The target is a lipoprotein from Cruoricaptor ignavus.

Target sequence: MLGIFAASCAGDDDICLHSEGTPRLKMKFKDSAGRLATLDSLYISADYGGGTQAVVQAARVDSVLVPLRIDGSGSTLLEIRRRKAEMPARLQLQYAEQAEYVSPACGIRKLYRDVRYQLHPAAGARAAEPAQNEITDEIRTHLYITF

Starting minibinder: YYYPYEEMPEEFAKAAIRYLKRKGGKRAIRKFLRYFRRKLKYAKKRGNKFRVKNLKKIIKLFEKEIKA

Predicted complex (target, then binder):
């Protein structure tokens, strides 16, 4: 019953059993006709506060999961391109970051509320279409990018 | 993914207190306070200064909530 509380109070050697942790941004892609698309290649970089670093390099990709910041900044900047050497599109996310209690063994996870997206087009990325304004799990797509 | 209480002790304590108030009020908070006090005793015996520091932060926040 409510023994989840009591079971979570075990000793220091407890292992956090896997459950849904901090969700990543789930992105899919559309073509000019609005159909779901598979990209031949995709490069995404993110600035997590220390400068831009590569986080996705994928081929024949129809969906990606991109981690967001967890430092309370309320913003994550992504750079998106389809070729290794081209001017990236910039996607700015803004949100309210929420800490959610999980258990003593697992600690907390982060959730993202009131999510807004601003796309600065480049590299053929023309539009950002939010499917939701929250990022609280990885089950349904959060954002579509039209190329 | 998950951020253990040692990594973000203040955020953990605040989130845990919010959850526990909904589940069982001060009774639930006292139960968790006893749990973290046992953890602190164990961390002190093992000489784990980092864990001791972070557990003290958590316990302080739980004690404050009980007195409020």
């Amino acid at each position: 019953m409510l023994g989840i509380f009591a079971a979570s109070c075990a000793g220091d050697d407890d292992i956090c059993l896997h459950s849904e942790g901090t969700p990543r941004l789930k992105m899919k892609f559309k073509d000019s006709a609005g159909r779901l698309a598979t990209l031949d290649s995709l490069y995404i970089s993110a600035d997590y506060g220390g400068g831009t670093q590569a986080v996705v390099q994928a081929a024949r990709v129809d969906s990606v999961l991109v981690p967001l910041r967890i430092d309370g900044s309320g913003s994550t900047l992504l750079e998106i391109r389809r070729r290794k050497a081209e001017m990236p599109a910039r996607l700015q996310l803004q949100y309210a970051e929420q800490a959610e209690y999980v258990s003593p063994a697992c600690g907390i996870r982060k959730l993202y509320r009131d999510v807004r997206y601003q796309l600065h087009p480049a590299a053929g990325a023309r539009a950002a279409e939010p499917a939701q304004n929250e990022i609280t799990d990885e089950i349904r797509t959060h954002l579509y990018i039209t190329f | 993914y998950y951020y253990p209480y040692e990594e973000m002790p203040e955020e953990f304590a605040k989130a845990a207190i919010r959850y526990l108030k909904r589940k069982g009020g001060k009774r639930a908070i006292r139960k968790f306070l006893r749990y973290f006090r046992r953890k602190l005793k164990y961390a002190k015996k093992r000489g784990n200064k980092f864990r001791v520091k972070n557990l003290k932060k958590i316990i302080k926040l739980f004690e404050k909530e009980i007195k409020a």

All structures and binding outcomes here were computed, and none was measured in an experiment.

The first step changed binder Tyr2 to Phe. This loop tyrosine lay against target Cys16, Glu20, Gly21, Val102 and Cys106 and hydrogen bonded to Ser19. Predicted affinity was essentially unchanged, so the starting design remained the baseline. Phe lost the hydrogen bonds but kept the packing and added target His18, suggesting that the ring mattered more than its hydroxyl.

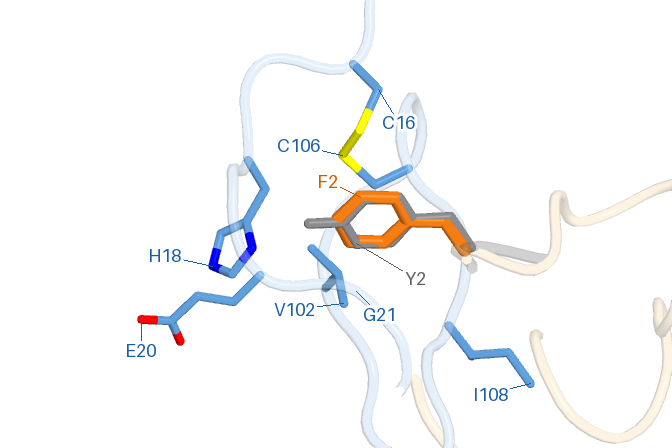
Tyr2 to Phe near target Cys16, Val102 and Cys106, with the old side chain gray, the new one orange and target residues blue. These views use one predicted model apiece and draw its polar contacts as dashes; only those that persist from model to model count as bonds in the text.

Next came Tyr42 to Met, at a position in the binder's second helix with no consistent target contact. Predicted affinity stayed level, and Tyr was kept. Met made no lasting contact either, which probably explains the indifference.

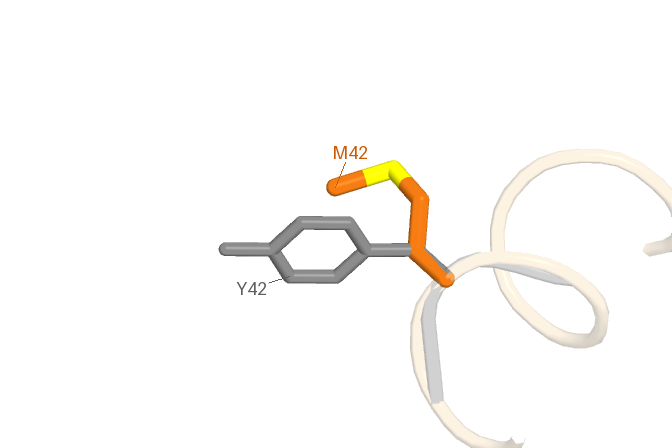
Tyr42 to Met, with the old binder overlaid on the new pose and no target residue close enough to draw.

Binder Tyr3 to Ile altered a loop residue that rested on target Ile70, Ile108 and Lys110 and formed a backbone hydrogen bond with Ile108. Predicted affinity was much higher, and this became the baseline. Ile kept the same partners, while binder Tyr1 gained contact with target Ile70. The contacts alone hardly explain so large a gain, but a compact, beta-branched side chain may fit between the isoleucines better and favor the extended backbone that pairs with the target strand.

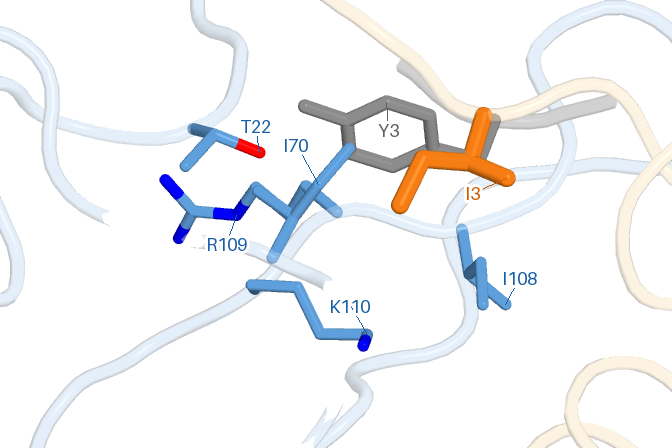
Tyr3 to Ile beside target Ile70, Ile108 and Lys110.

The following step combined Lys14 to Arg with Ala15 to Phe in the binder's first helix. Lys14 had no regular partner, whereas Ala15 sat against target Tyr101. Predicted affinity fell sharply, and both mutations were dropped. The variant could not be placed reliably on the target. Crowding by a phenyl ring where a methyl had fitted is plausible, though Arg14 was not tested separately.

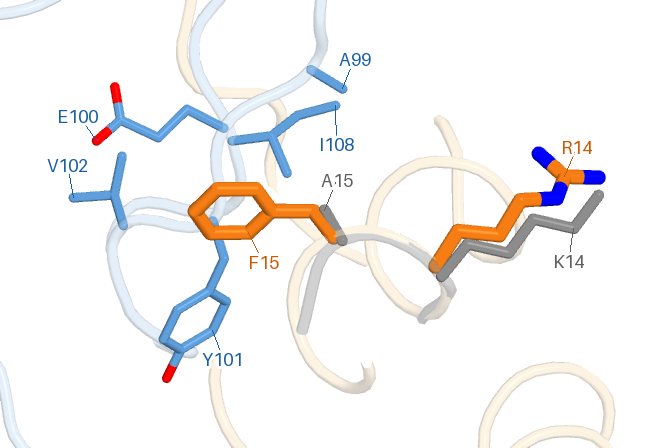
Ala15 to Phe and Lys14 to Arg, overlaid on the earlier pose near target Ala99 and Tyr101.

Tyr5 to Glu, Ala15 to Arg and Phe32 to Tyr were then tried together. Binder Tyr5 grazed target Pro104 and Gly107, Ala15 touched Tyr101, and Phe32, in the second helix, met Tyr101 and Pro104. The result was far lower predicted affinity, leaving the baseline in place. Again no dependable pose emerged. Both variants that enlarged position 15 had fared badly, hinting at limited room, although either accompanying mutation could have contributed here.

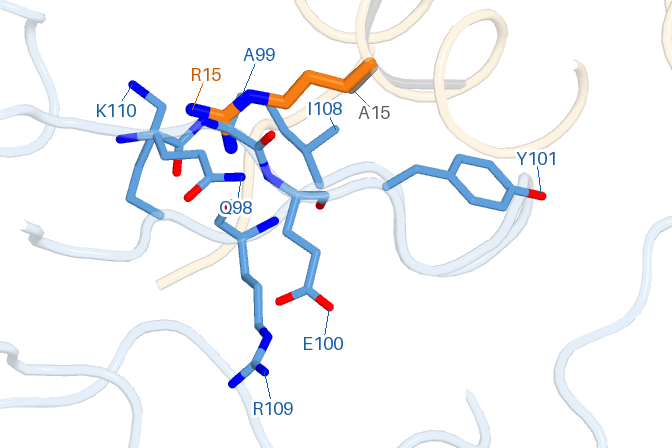
Ala15 to Arg, overlaid on the earlier pose near target Ala99, Tyr101 and Ile108.

Another step made Tyr1 to Phe, Tyr2 to Asp and Tyr35 to Trp. Binder Tyr1 hydrogen bonded through its backbone to target Thr22 and touched Ile70, Tyr2 covered the patch around Cys16 and Val102, and Tyr35, in the second helix, leaned on Pro104. Predicted affinity was much lower, and the set was discarded. Trp35 still reached Pro104, but Phe1 lost Ile70 and Asp2 retained only Cys106. Replacing a broad ring with a short, charged side chain was probably the main cost, though it was not isolated.

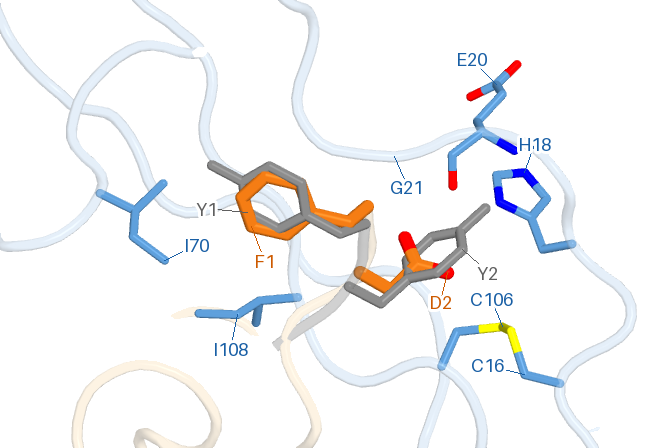
Tyr2 to Asp and Tyr1 to Phe near target Cys16, Ile70 and Cys106.

Binder Phe12 to Met was tested alone. This first-helix ring nestled among target Tyr101, Pro104, Gly107 and Ile108. Predicted affinity dropped steeply, so Phe stayed. The model found no convincing placement for the variant. Met is also hydrophobic, so the site likely needs the shape of a flat, rigid ring as well.

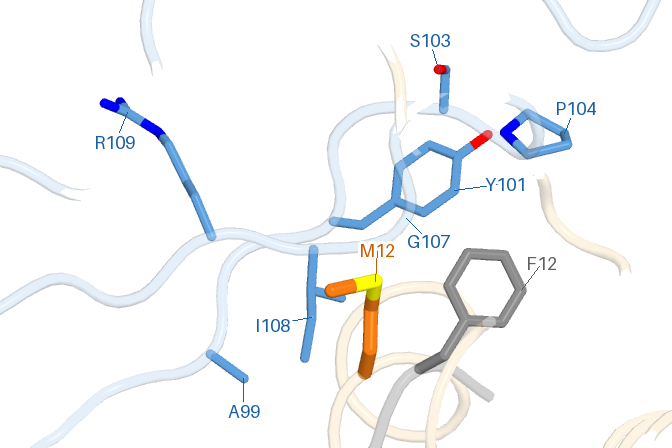
Phe12 to Met, overlaid on the earlier pose among target Tyr101, Pro104, Gly107 and Ile108.

Tyr2 to Phe returned, paired with Tyr5 to Lys. Binder Tyr2 occupied its usual patch, hydrogen bonding to the backbone of target His18 and Glu20, while Tyr5 only brushed Pro104 and Gly107. Predicted affinity was higher, and both mutations entered the baseline. Phe2 preserved the packing without the hydrogen bonds, and Lys5 gained one to the backbone of target Pro104. Since Phe2 had been neutral earlier, Lys5 is the likelier contributor, but that comparison used a different background.

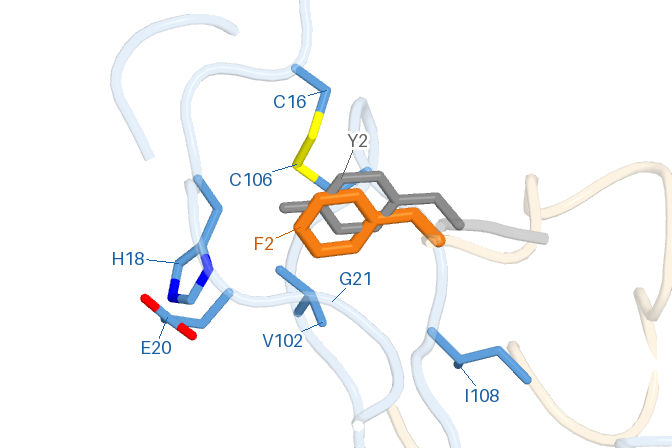
Tyr2 to Phe near target Cys16, His18, Val102 and Cys106.

Phe2 to Glu and Phe12 to Trp then replaced two binder rings, one lying over target Cys16, Val102 and Cys106, the other between Tyr101 and Ile108. Far lower predicted affinity ruled out the pair. With no trustworthy pose, the cause remained uncertain: Glu may have put charge on a surface suited to a ring, and Trp may have been too big.

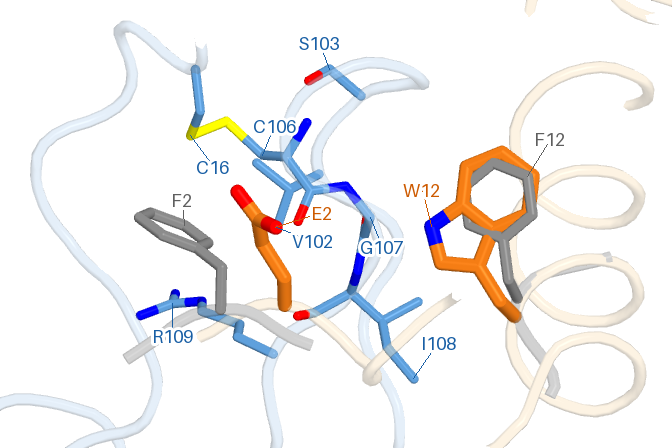
Phe2 to Glu and Phe12 to Trp, overlaid on the earlier pose near target Cys16, Val102 and Ile108.

The next step introduced Phe2 to Trp, Met8 to Glu and Arg38 to Tyr. Binder Phe2 covered the same patch, loop residue Met8 touched target Ile70 and Ile108, and Arg38 had no stable contact. Predicted affinity came out much lower, and none was retained. Trp2 held most of the patch, Tyr38 found no partner, and Glu8 lost both isoleucines. Removing that hydrophobic cover may have hurt, as may the larger ring at position 2.

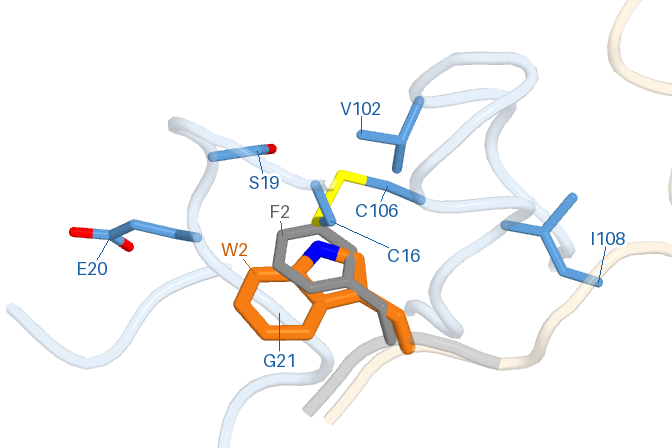
Phe2 to Trp near target Cys16, Ser19, Val102 and Cys106.

Binder Tyr35 to Phe removed the hydroxyl from a ring resting on target Pro104. There was little change in predicted affinity, and the baseline stood. Phe kept Pro104 and added target Ala10 and Gly11, while salt bridges shifted elsewhere. The hydroxyl appeared dispensable.

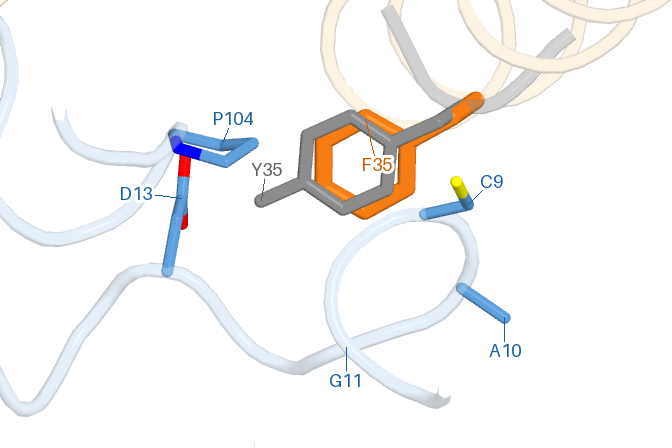
Tyr35 to Phe near target Ala10, Gly11 and Pro104.

Pro4 to Trp changed a binder loop residue that just skimmed target Cys106 and Gly107. Predicted affinity was far lower, so Pro remained. Trp made no more contact, and binder Met8 and Phe32 lost target Ile108 and Tyr101, respectively. Its bulk may have disturbed the loop, but similar losses appeared in variants that fared better, so they are a weak explanation.

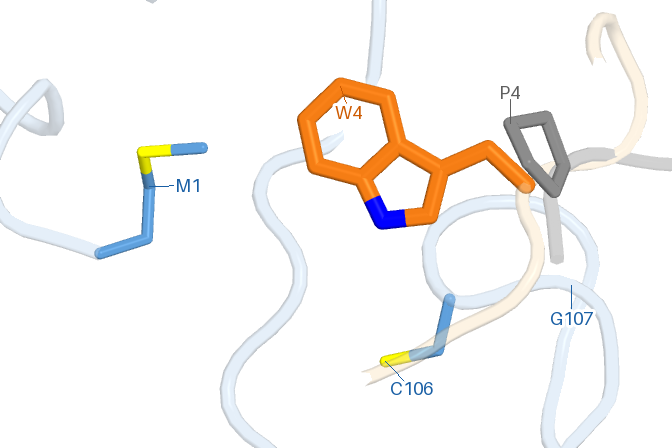
Pro4 to Trp near target Cys106 and Gly107.

Ile3 to Val, Phe12 to Met and Tyr19 to Trp followed. Binder Ile3 lay against target Ile70, Ile108 and Lys110, Phe12 sat between Tyr101 and Ile108, and Tyr19, in the first helix, contacted Tyr101. This trio gave much lower predicted affinity and was set aside. Its pose was uncertain. Met12 alone had already caused a similar drop, so little could be learned about the other two.

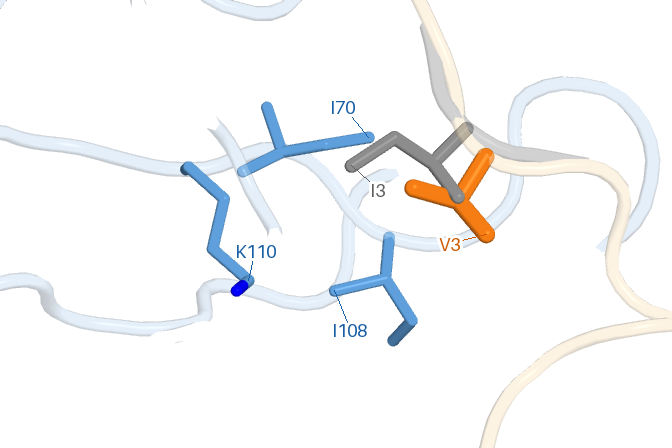
Ile3 to Val beside target Ile70, Ile108 and Lys110.

Phe36 to Trp enlarged a residue in the binder's second helix that scarcely reached target Pro104. Predicted affinity was about the same, and Phe was retained. Trp made fuller contact with Pro104, but contacts elsewhere were both gained and lost, perhaps cancelling any benefit.

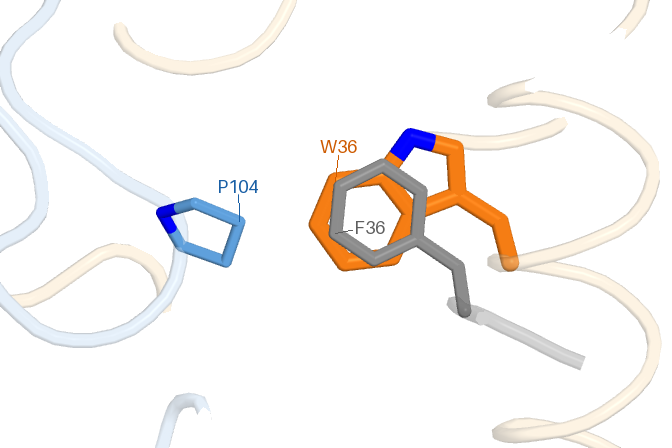
Phe36 to Trp beside target Pro104.

Lys5 to His was then combined with Ala16 to Ser. Binder Lys5 hydrogen bonded to the backbone of target Pro104, and Ala16, in the first helix, touched Tyr101. A large fall in predicted affinity left the baseline as it was. His5 lost the hydrogen bond, while Ser16 still met Tyr101. This fits a useful role for the long lysine, although serine's polarity and weaker helix preference could also have mattered.

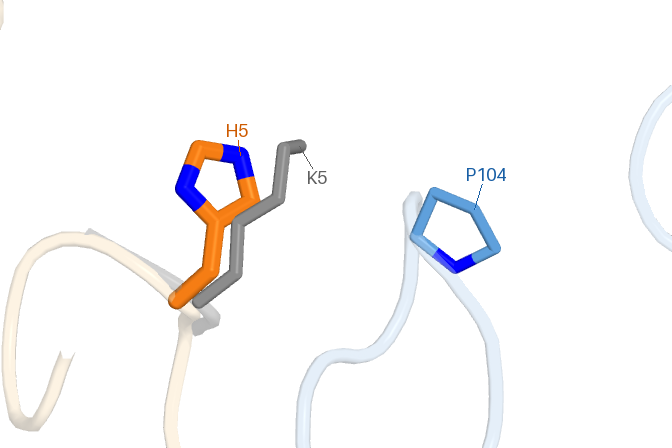
Lys5 to His beside target Pro104.

Tyr1 to Ser, Pro4 to Lys and Leu20 to His came next. Binder Tyr1 touched target Thr22 and Ile70 and bonded to Thr22 through its backbone, Pro4 lightly met Cys106 and Gly107, and Leu20, in the first helix, had no persistent partner. Predicted affinity was higher, and all three were adopted. Ser1 gave up the packing but kept the backbone bonds, Lys4 hydrogen bonded to the backbone of target Ala105, and His20 both contacted and hydrogen bonded to Tyr101. The new polar contacts may explain the gain, though no mutation was isolated.

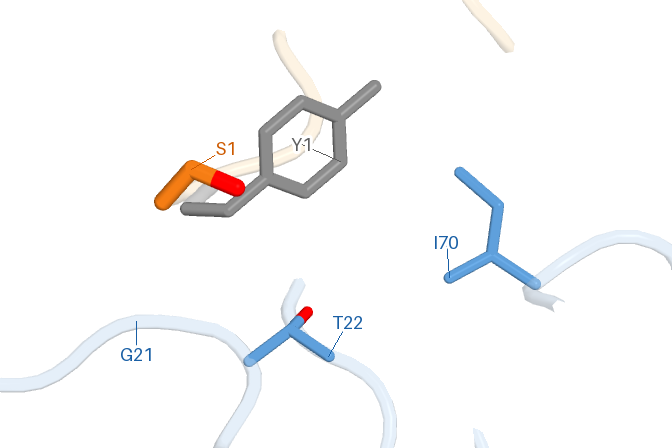
Tyr1 to Ser near target Gly21, Thr22 and Ile70.

That variant was the best overall, with much higher predicted affinity than the start and a confidently modelled interface. It carried Ser1, Phe2, Ile3, Lys4, Lys5 and His20.

Final minibinder: SFIKKEEMPEEFAKAAIRYHKRKGGKRAIRKFLRYFRRKLKYAKKRGNKFRVKNLKKIIKLFEKEIKA

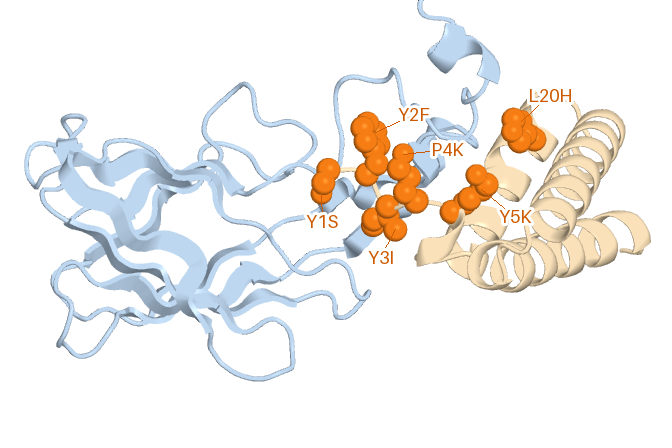
The final complex, with the target pale blue, the binder pale orange and side chains that differ from the start as orange spheres.

For this target, the predictions favor an N-terminal segment whose backbone pairs with target Thr22 and Ile108, followed by a helix lying over Tyr101. The clearest side-chain preferences in the binder are Ile at position 3, against target Ile70 and Ile108, and Phe at position 12, between Tyr101 and Ile108. Position 2 suits Phe or Tyr, while position 1 can be small.

Combined mutations suggest, less firmly, keeping binder position 8 hydrophobic and Ala at 15 and 16. They also favor Lys at 4 and 5 to reach the target backbone at Ala105 and Pro104, and His at 20 beside Tyr101. In the final model, binder Lys5 and Arg51 formed salt bridges with target Asp13, as Glu11 did with target Lys110.

The predictions argue against Met at binder position 12 and Trp at 4, and more tentatively against acidic residues at 2 or 8 and bulk at 15. The single swaps at 35, 36 and 42 offered no predicted gain.